# Fitting a nanobody to a DUF1499 protein

How does a nanobody hold a surface that is part grease and part charge? That was the problem posed by this site on a DUF1499 domain-containing protein from Minwuia, where hydrophobic side chains lay among acidic and basic ones. Every structure and binding effect here was computed, and none was measured.

The target: MIDFATFELNRKPNQFLLAPDGLCQNATPHERAPSFDLPADMLINRFRTVALAEPRVRVLEDERRRGQMVFVQKSKVFRFPDHVDVLAIEMPEGRSTIAVYSRSRLGYRDFGVNRRRVHDWLAKLEN

The starting nanobody: QVQLQESGGGLVQAGGSLRLSCAASGNTFSRLSFGWYRQAPGKEREFVAGITYGGMIFYADSVKGRFTISRDNAKNTVYLQMNSLKPEDTAVYYCAVTRGFNVWRASYYDYWGQGTQVTVSS

This is the structural model for those sequences.
């Protein structure tokens, strides 16, 4: 489980970080996170449901009381692992935001897989 | 295991200022998020301000522009600067800590201080 406040991105083009402003002190997000019109505990549970509906995904770590989880998705043929860390953050008026870090554990290039995964999974959170 | 001690409370006239301190003992202060809560007689404990260990800051609408939360990791201390105090700010003020990034609700917090009384006279 990464620490979103202190972790550093590697220099390989095999990762994607989406996060709200002010969260990541030692990493520059590739994309700014949206906000959601639901509480953070509902958001993280919905993210878990979306992730587990994807093929070859399982939970690696579950710290939902603190708003954080880790998933792994393995590729179909070679079963190469990609890790997905998610953090749900409470905002005022029952709203929330999110940080998602998706990265390949093997290889140098991901051919856009991690960026596409984050976009696809976030789109499914919105119904 | 974290112990919290609030200080800086007292009696002040409306329009005045106070600075609360929350001294934390224990390990890993820089990896903790902090919240200030308050409880007036006959009311539930309510969120005032929060600061994550990543540096995100949150305020209740009732205190925005008047209160400022800050932290000093070298002194293991969190502060609440309270300006333009009003009688409705009268309460016991509590400091609390969590290892997470969610500071908005009391259920997120693992450890609480004993509280310090703030009384604002009209």
């Amino acid at each position: 489980m990464i620490d979103f406040a202190t972790f550093e991105l590697n220099r390989k083009p095999n990762q994607f970080l989406l996060a709200p402003d002010g969260l990541c002190q030692n990493a520059t997000p590739h994309e700014r996170a949206p906000s959601f019109d639901l509480p953070a505990d509902m958001l993280i549970n919905r993210f878990r449901t979306v992730a587990l509906a994807e093929p070859r995904v399982r939970v690696l770590e579950d710290e939902r009381r603190r708003g954080q989880m880790v998933f792994v998705q393995k590729s179909k043929v070679f079963r190469f692992p990609d890790h997905v860390d998610v953090l749900a953050i409470e905002m005022p008026e029952g709203r929330s935001t999110i940080a998602v870090y998706s990265r390949s554990r093997l290889g140098y290039r991901d051919f856009g897989v991690n960026r596409r995964r984050v976009h696809d999974w976030l789109a499914k959170l919105e119904n | 295991q974290v112990q919290l001690q609030e200080s800086g409370g007292g009696l002040v006239q409306a329009g005045g200022s106070l600075r609360l301190s929350c001294a934390a003992s224990g390990n890993t202060f820089s990896r903790l998020s902090f919240g200030w809560y308050r409880q007036a007689p006959g009311k539930e404990r309510e969120f005032v301000a929060g600061i994550t260990y990543g540096g995100m800051i949150f305020y209740a609408d009732s205190v925005k522009g008047r209160f400022t939360i800050s932290r000093d990791n070298a002194k293991n201390t969190v502060y609440l600067q309270m300006n333009s105090l009003k009688p409705e700010d009268t309460a016991v003020y509590y400091c609390a800590v969590t290892r997470g990034f969610n500071v908005w609700r009391a259920s997120y917090y693992d450890y609480w201080g004993q509280g310090t009384q703030v009384t604002v006279s009209s």

Numbering runs sequentially along each chain, without an antibody scheme. Every mutation was made in the nanobody, on the running best.

## The target's strand and neighbouring loops

With N102G, predicted affinity fell. In CDR3, N102 had hydrogen-bonded to the backbone of target A88 and E90 and rested against I89. The glycine mutant could not be placed reliably, suggesting that the amide helped anchor the loop.

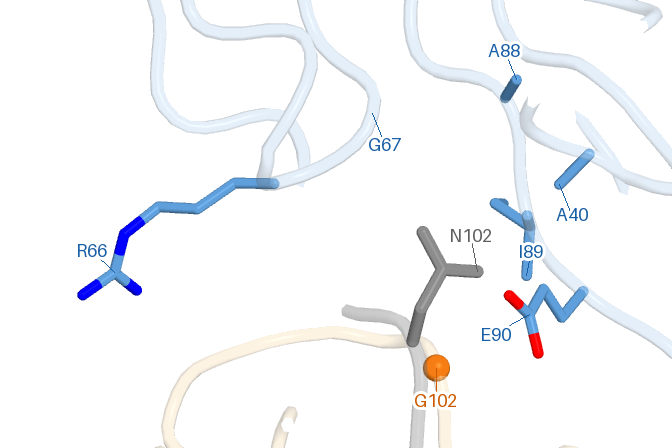
N102G near target A88, I89 and E90, with the old side chain gray, the new one orange and target residues blue. Here and below, any dashes link polar atoms that lie close in one sampled model; the text counts only contacts that most of the models share.

M56V was expected to weaken the complex. This CDR2 methionine had lain against target G22 and L23. With valine the binding arrangement became uncertain, perhaps because a short, branched side chain could not reach as far.

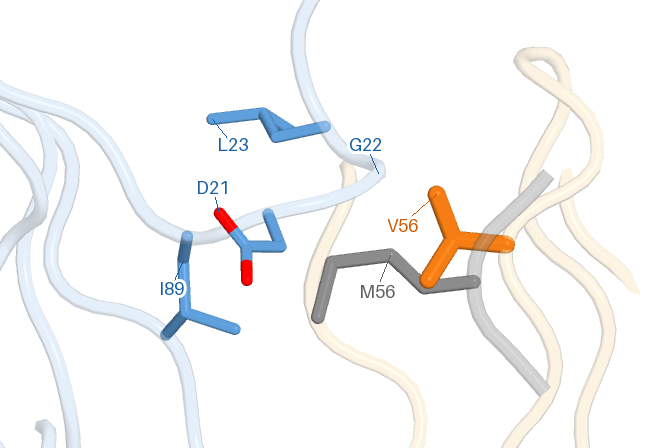
M56V beside target D21, G22, L23 and I89.

For S107Q, the binding outlook was neutral. Neither side chain at this CDR3 position made lasting contact with the target, and the starting design remained the running best.

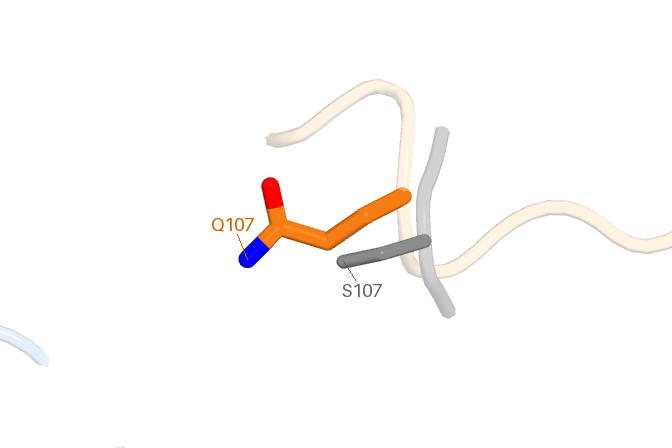
S107Q, with no target residue near enough to draw.

Once W104V was made, the binder was predicted to grip far more tightly than the running best. Valine met the same target residues as tryptophan, E90, M91 and P92, while binder F101 gained contact with target I89. The smaller side chain may have let CDR3 settle closer. This mutant became the running best.

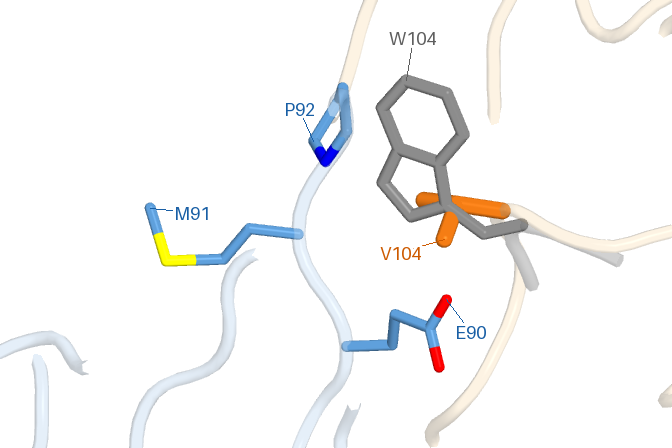
W104V against target E90, M91 and P92.

With F101Y, predicted affinity stayed put. Tyrosine kept this CDR3 residue's contacts with target A5, L23, L87 and I89, and added hydrogen bonds to D3 and the A5 backbone. Those bonds may only have repaid the cost of taking a hydroxyl out of water. Phenylalanine stayed.

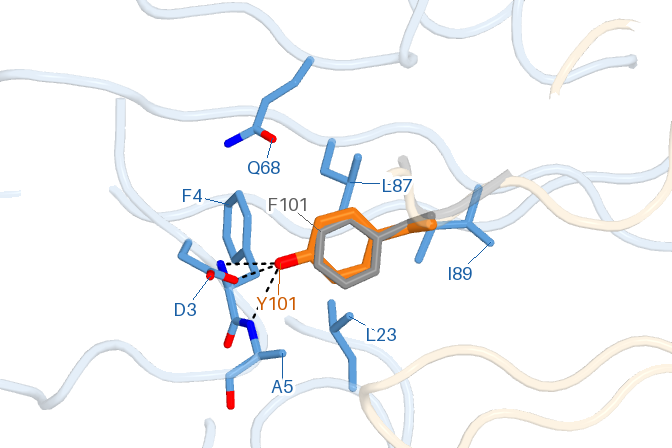
F101Y among target D3, A5, L23, L87 and I89.

G54S was expected to strengthen the complex. In CDR2, glycine had offered a backbone hydrogen bond to target Q25. Serine kept it, bonded to the G22 backbone and nestled against A5 and L23, apparently filling a small polar-edged gap. It joined V104 in the running best.

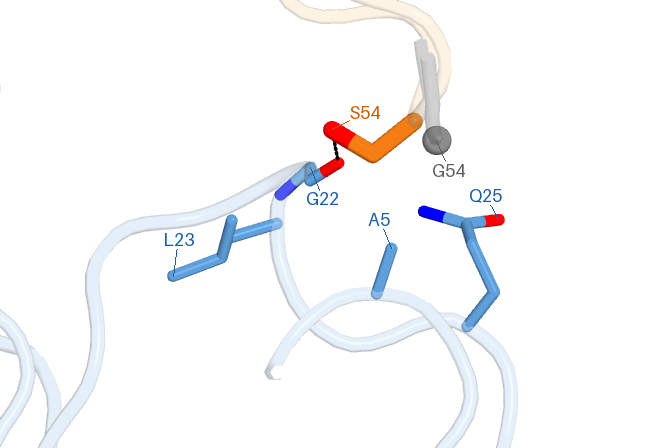
G54S beside target A5, G22, L23 and Q25.

## Around target R66 and Q25

The binding outlook for R99Y was neutral. Arginine and tyrosine alike only grazed target R66 from CDR3, so removing the positive charge probably mattered little at that distance.

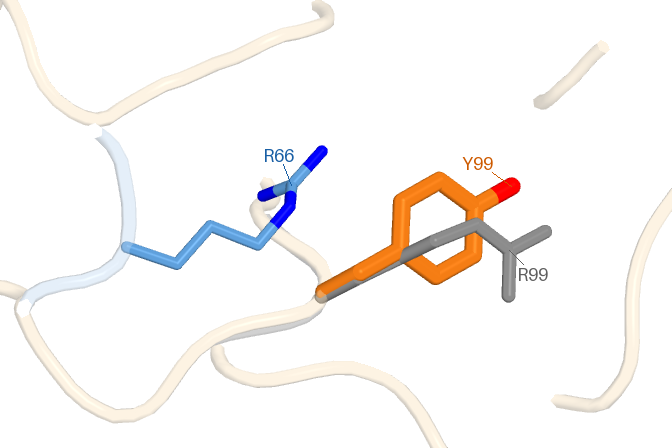
R99Y near target R66.

With N102W in place, the modelled grip was far looser than that of the running best. Tryptophan spread across target A40, D41, R66, G67, A88 and I89, keeping the A88 backbone bond but losing the one to E90. Binder F101 lost I89, and salt bridges broke from binder R105 to target D41 and binder D110 to target R66. The bulky ring seemed to displace its neighbours. Like glycine, it was a poor substitute for the amide.

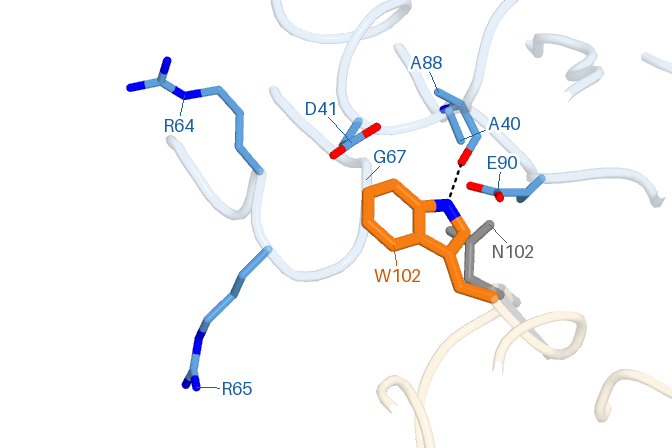
N102W among target A40, D41, R65, G67, A88 and E90.

With S54E, predicted affinity dropped sharply. Glutamate touched target A5 and Q25 but gave up serine's hydrogen bonds and its contact with L23. Binder Y53 also lost its packing against target D3, and M56 lost target P20 and I89. A long, charged side chain probably did not fit where serine had, so serine stayed.

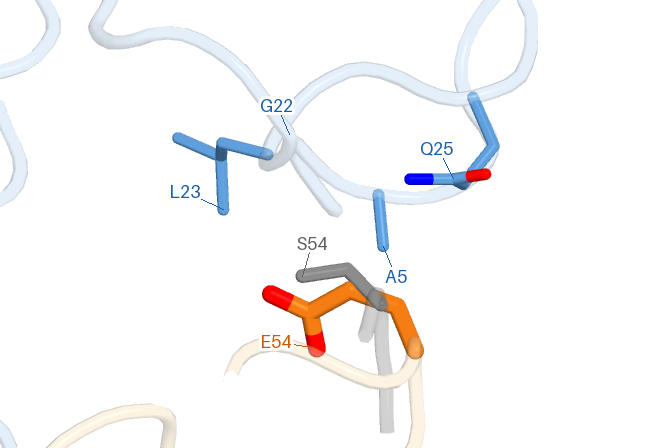
S54E beside target A5, G22, L23 and Q25.

## The hydrophobic patch and the rim

F101Q was expected to leave the complex about as strong. Glutamine held target L23 and L87 but let go of A5 and I89, and binder R105 no longer lay against target E90. Partial coverage of the patch apparently sufficed, though it offered no gain.

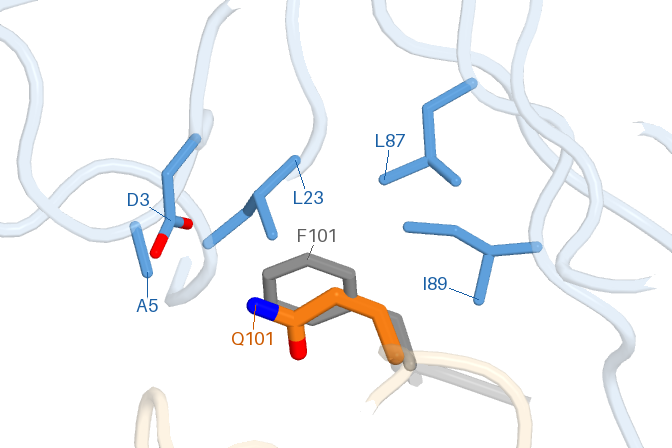
F101Q among target D3, A5, L23, L87 and I89.

For Y59D, the binding outlook was neutral. Both residues merely brushed target P92 from CDR2, which probably left the new charge free to face water.

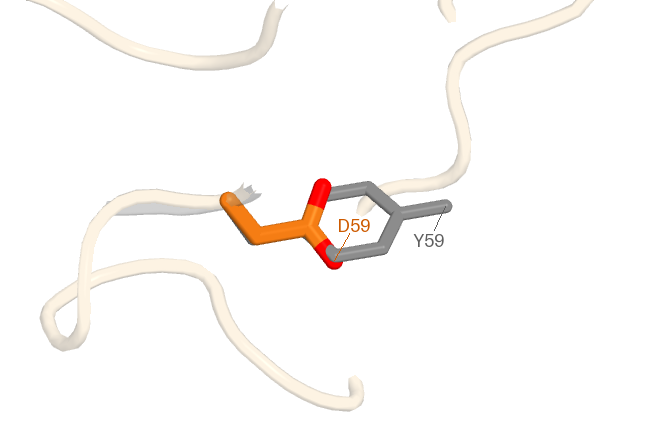
Y59D, with no target residue close enough to show.

Once Y109L was made, the binder was predicted to hold more tightly than the running best. Neither residue at this CDR3 position touched the target consistently. Binder Y108 gained contact with target R65 and lost its hydrogen bond to E90, while binder F58 lost target M91 and R105 lost its packing against E90. These shifts did not explain the gain, though a change in loop shape was possible. L109 was carried forward with S54 and V104.

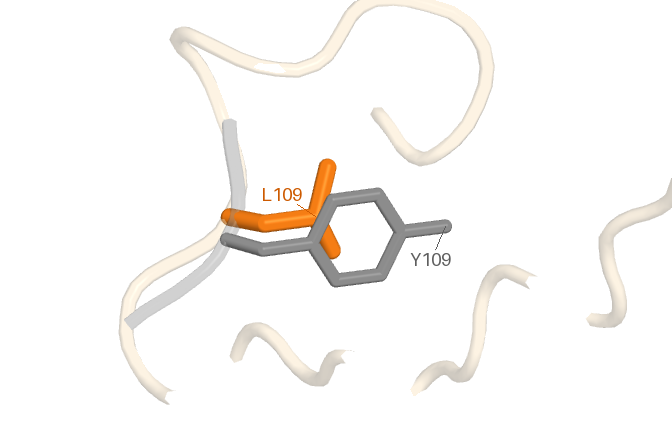
Y109L, with no target residue within drawing range.

With G100D, predicted affinity fell steeply. Glycine had only skimmed target R66, and although aspartate might have paired with that arginine, no dependable complex emerged. CDR3 may have needed glycine's small size or backbone freedom.

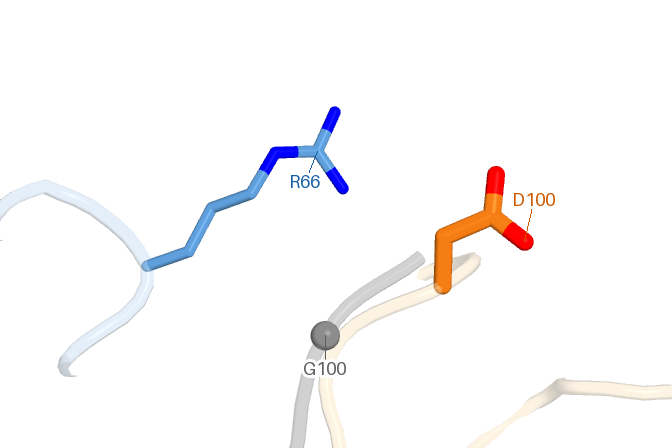
G100D near target R66.

F101M was expected to leave binding essentially unchanged. Methionine covered target A5, L23 and L87, missing I89. Taken with tyrosine and glutamine, this suggested that the patch accepted various fairly long, uncharged side chains. The running best kept F101.

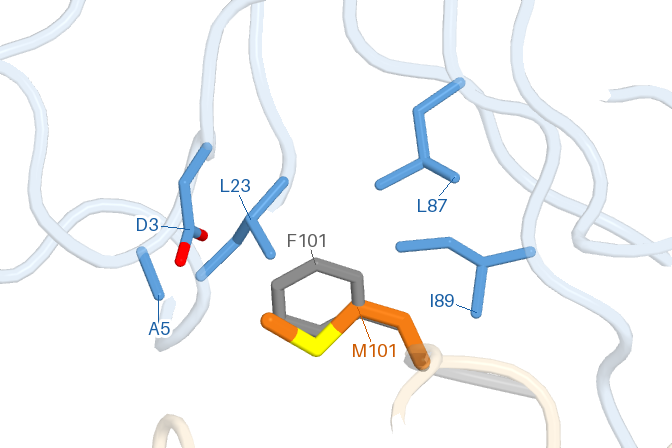
F101M among target D3, A5, L23, L87 and I89.

## The charged flanks of CDR3

The binding outlook for V104R was negative. Arginine touched target E90, M91 and P92, as valine had, but formed no salt bridge. Binder F58 traded target P92 for M91, D61 lost contact with target E93, and T98 lost its hydrogen bond to target R66. Since tryptophan also trailed valine, the position seemed to prefer a compact side chain.

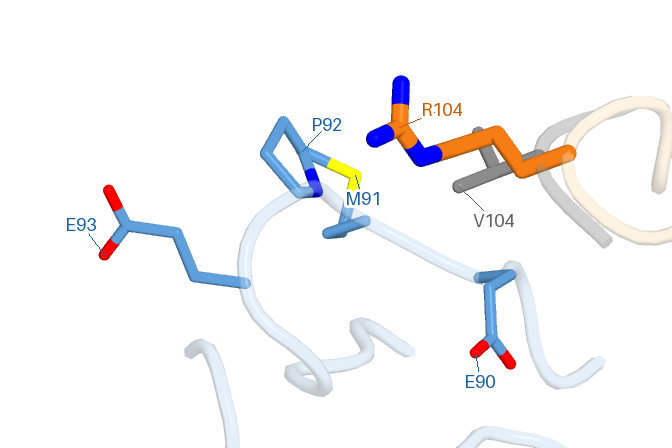
V104R against target E90, M91, P92 and E93.

With A106S, the modelled grip matched that of the running best. Neither alanine nor serine engaged the target steadily, so the hydroxyl had little to contribute.

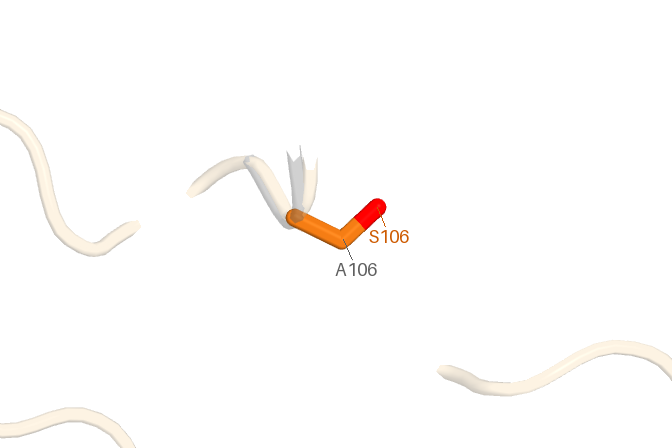
A106S, with no target residue nearby to draw.

With R105K, predicted affinity held level. Lysine kept arginine's salt bridge to target E90, lay against that residue and also paired with D41, while binder Y108 gained contact with target R66. Either positive side chain seemed to suit these acids, and arginine was retained.

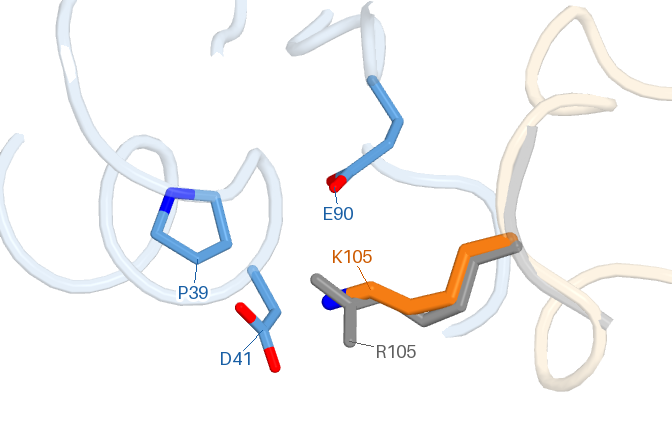
R105K near target P39, D41 and E90.

R99W was expected to leave the strength of the complex unchanged. Tryptophan rested against target R66, which arginine had only grazed. Aromatic rings can pair well with arginine, but neither this ring nor tyrosine earned a place.

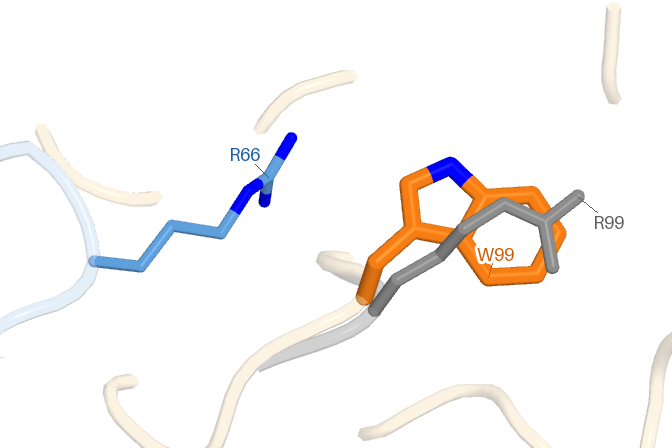
R99W beside target R66.

## What the site asks of a binder

The best design overall carried G54S+W104V+Y109L. It was predicted to bind far better than the start, with a confidently modelled interface.

Its sequence: QVQLQESGGGLVQAGGSLRLSCAASGNTFSRLSFGWYRQAPGKEREFVAGITYSGMIFYADSVKGRFTISRDNAKNTVYLQMNSLKPEDTAVYYCAVTRGFNVVRASYLDYWGQGTQVTVSS

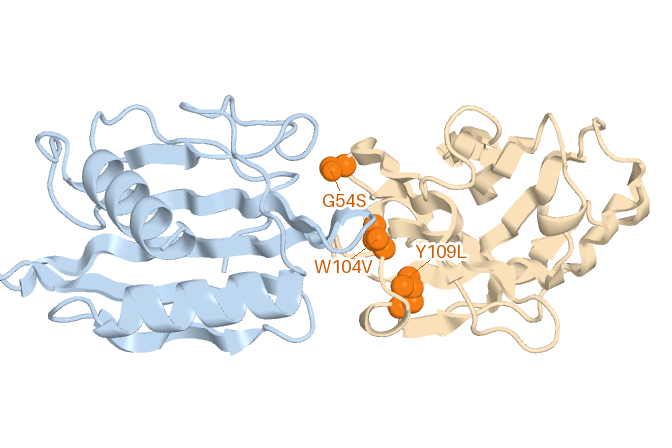
The final complex, with the target pale blue, the binder pale orange and side chains that differ from the start as orange spheres.

Along the target's strand, the predictions favored asparagine at binder position 102, bonding to the backbone of A88 and E90, and compact valine at 104 against E90, M91 and P92. At the loop around target G22 and L23, they favored a small hydrogen-bonding serine at 54 and a long, flexible methionine at 56. They also preferred glycine at 100 and, for unclear reasons, leucine at 109.

Binder position 101 covered target L23 and L87 about equally well with phenylalanine, tyrosine, methionine or glutamine. Either arginine or lysine served at 105 opposite target E90. Binder D110 paired with target R65 and R66, although it was never varied. The mutations tried at 59, 99, 106 and 107 made little difference.

The predictions argued against bulk at 102 and 104, removing the side chain at 102, shortening 56 to valine, and acids at 54 or 100. They favored side chains that fitted without disturbing their neighbours, and extra contacts alone were no assurance of a gain.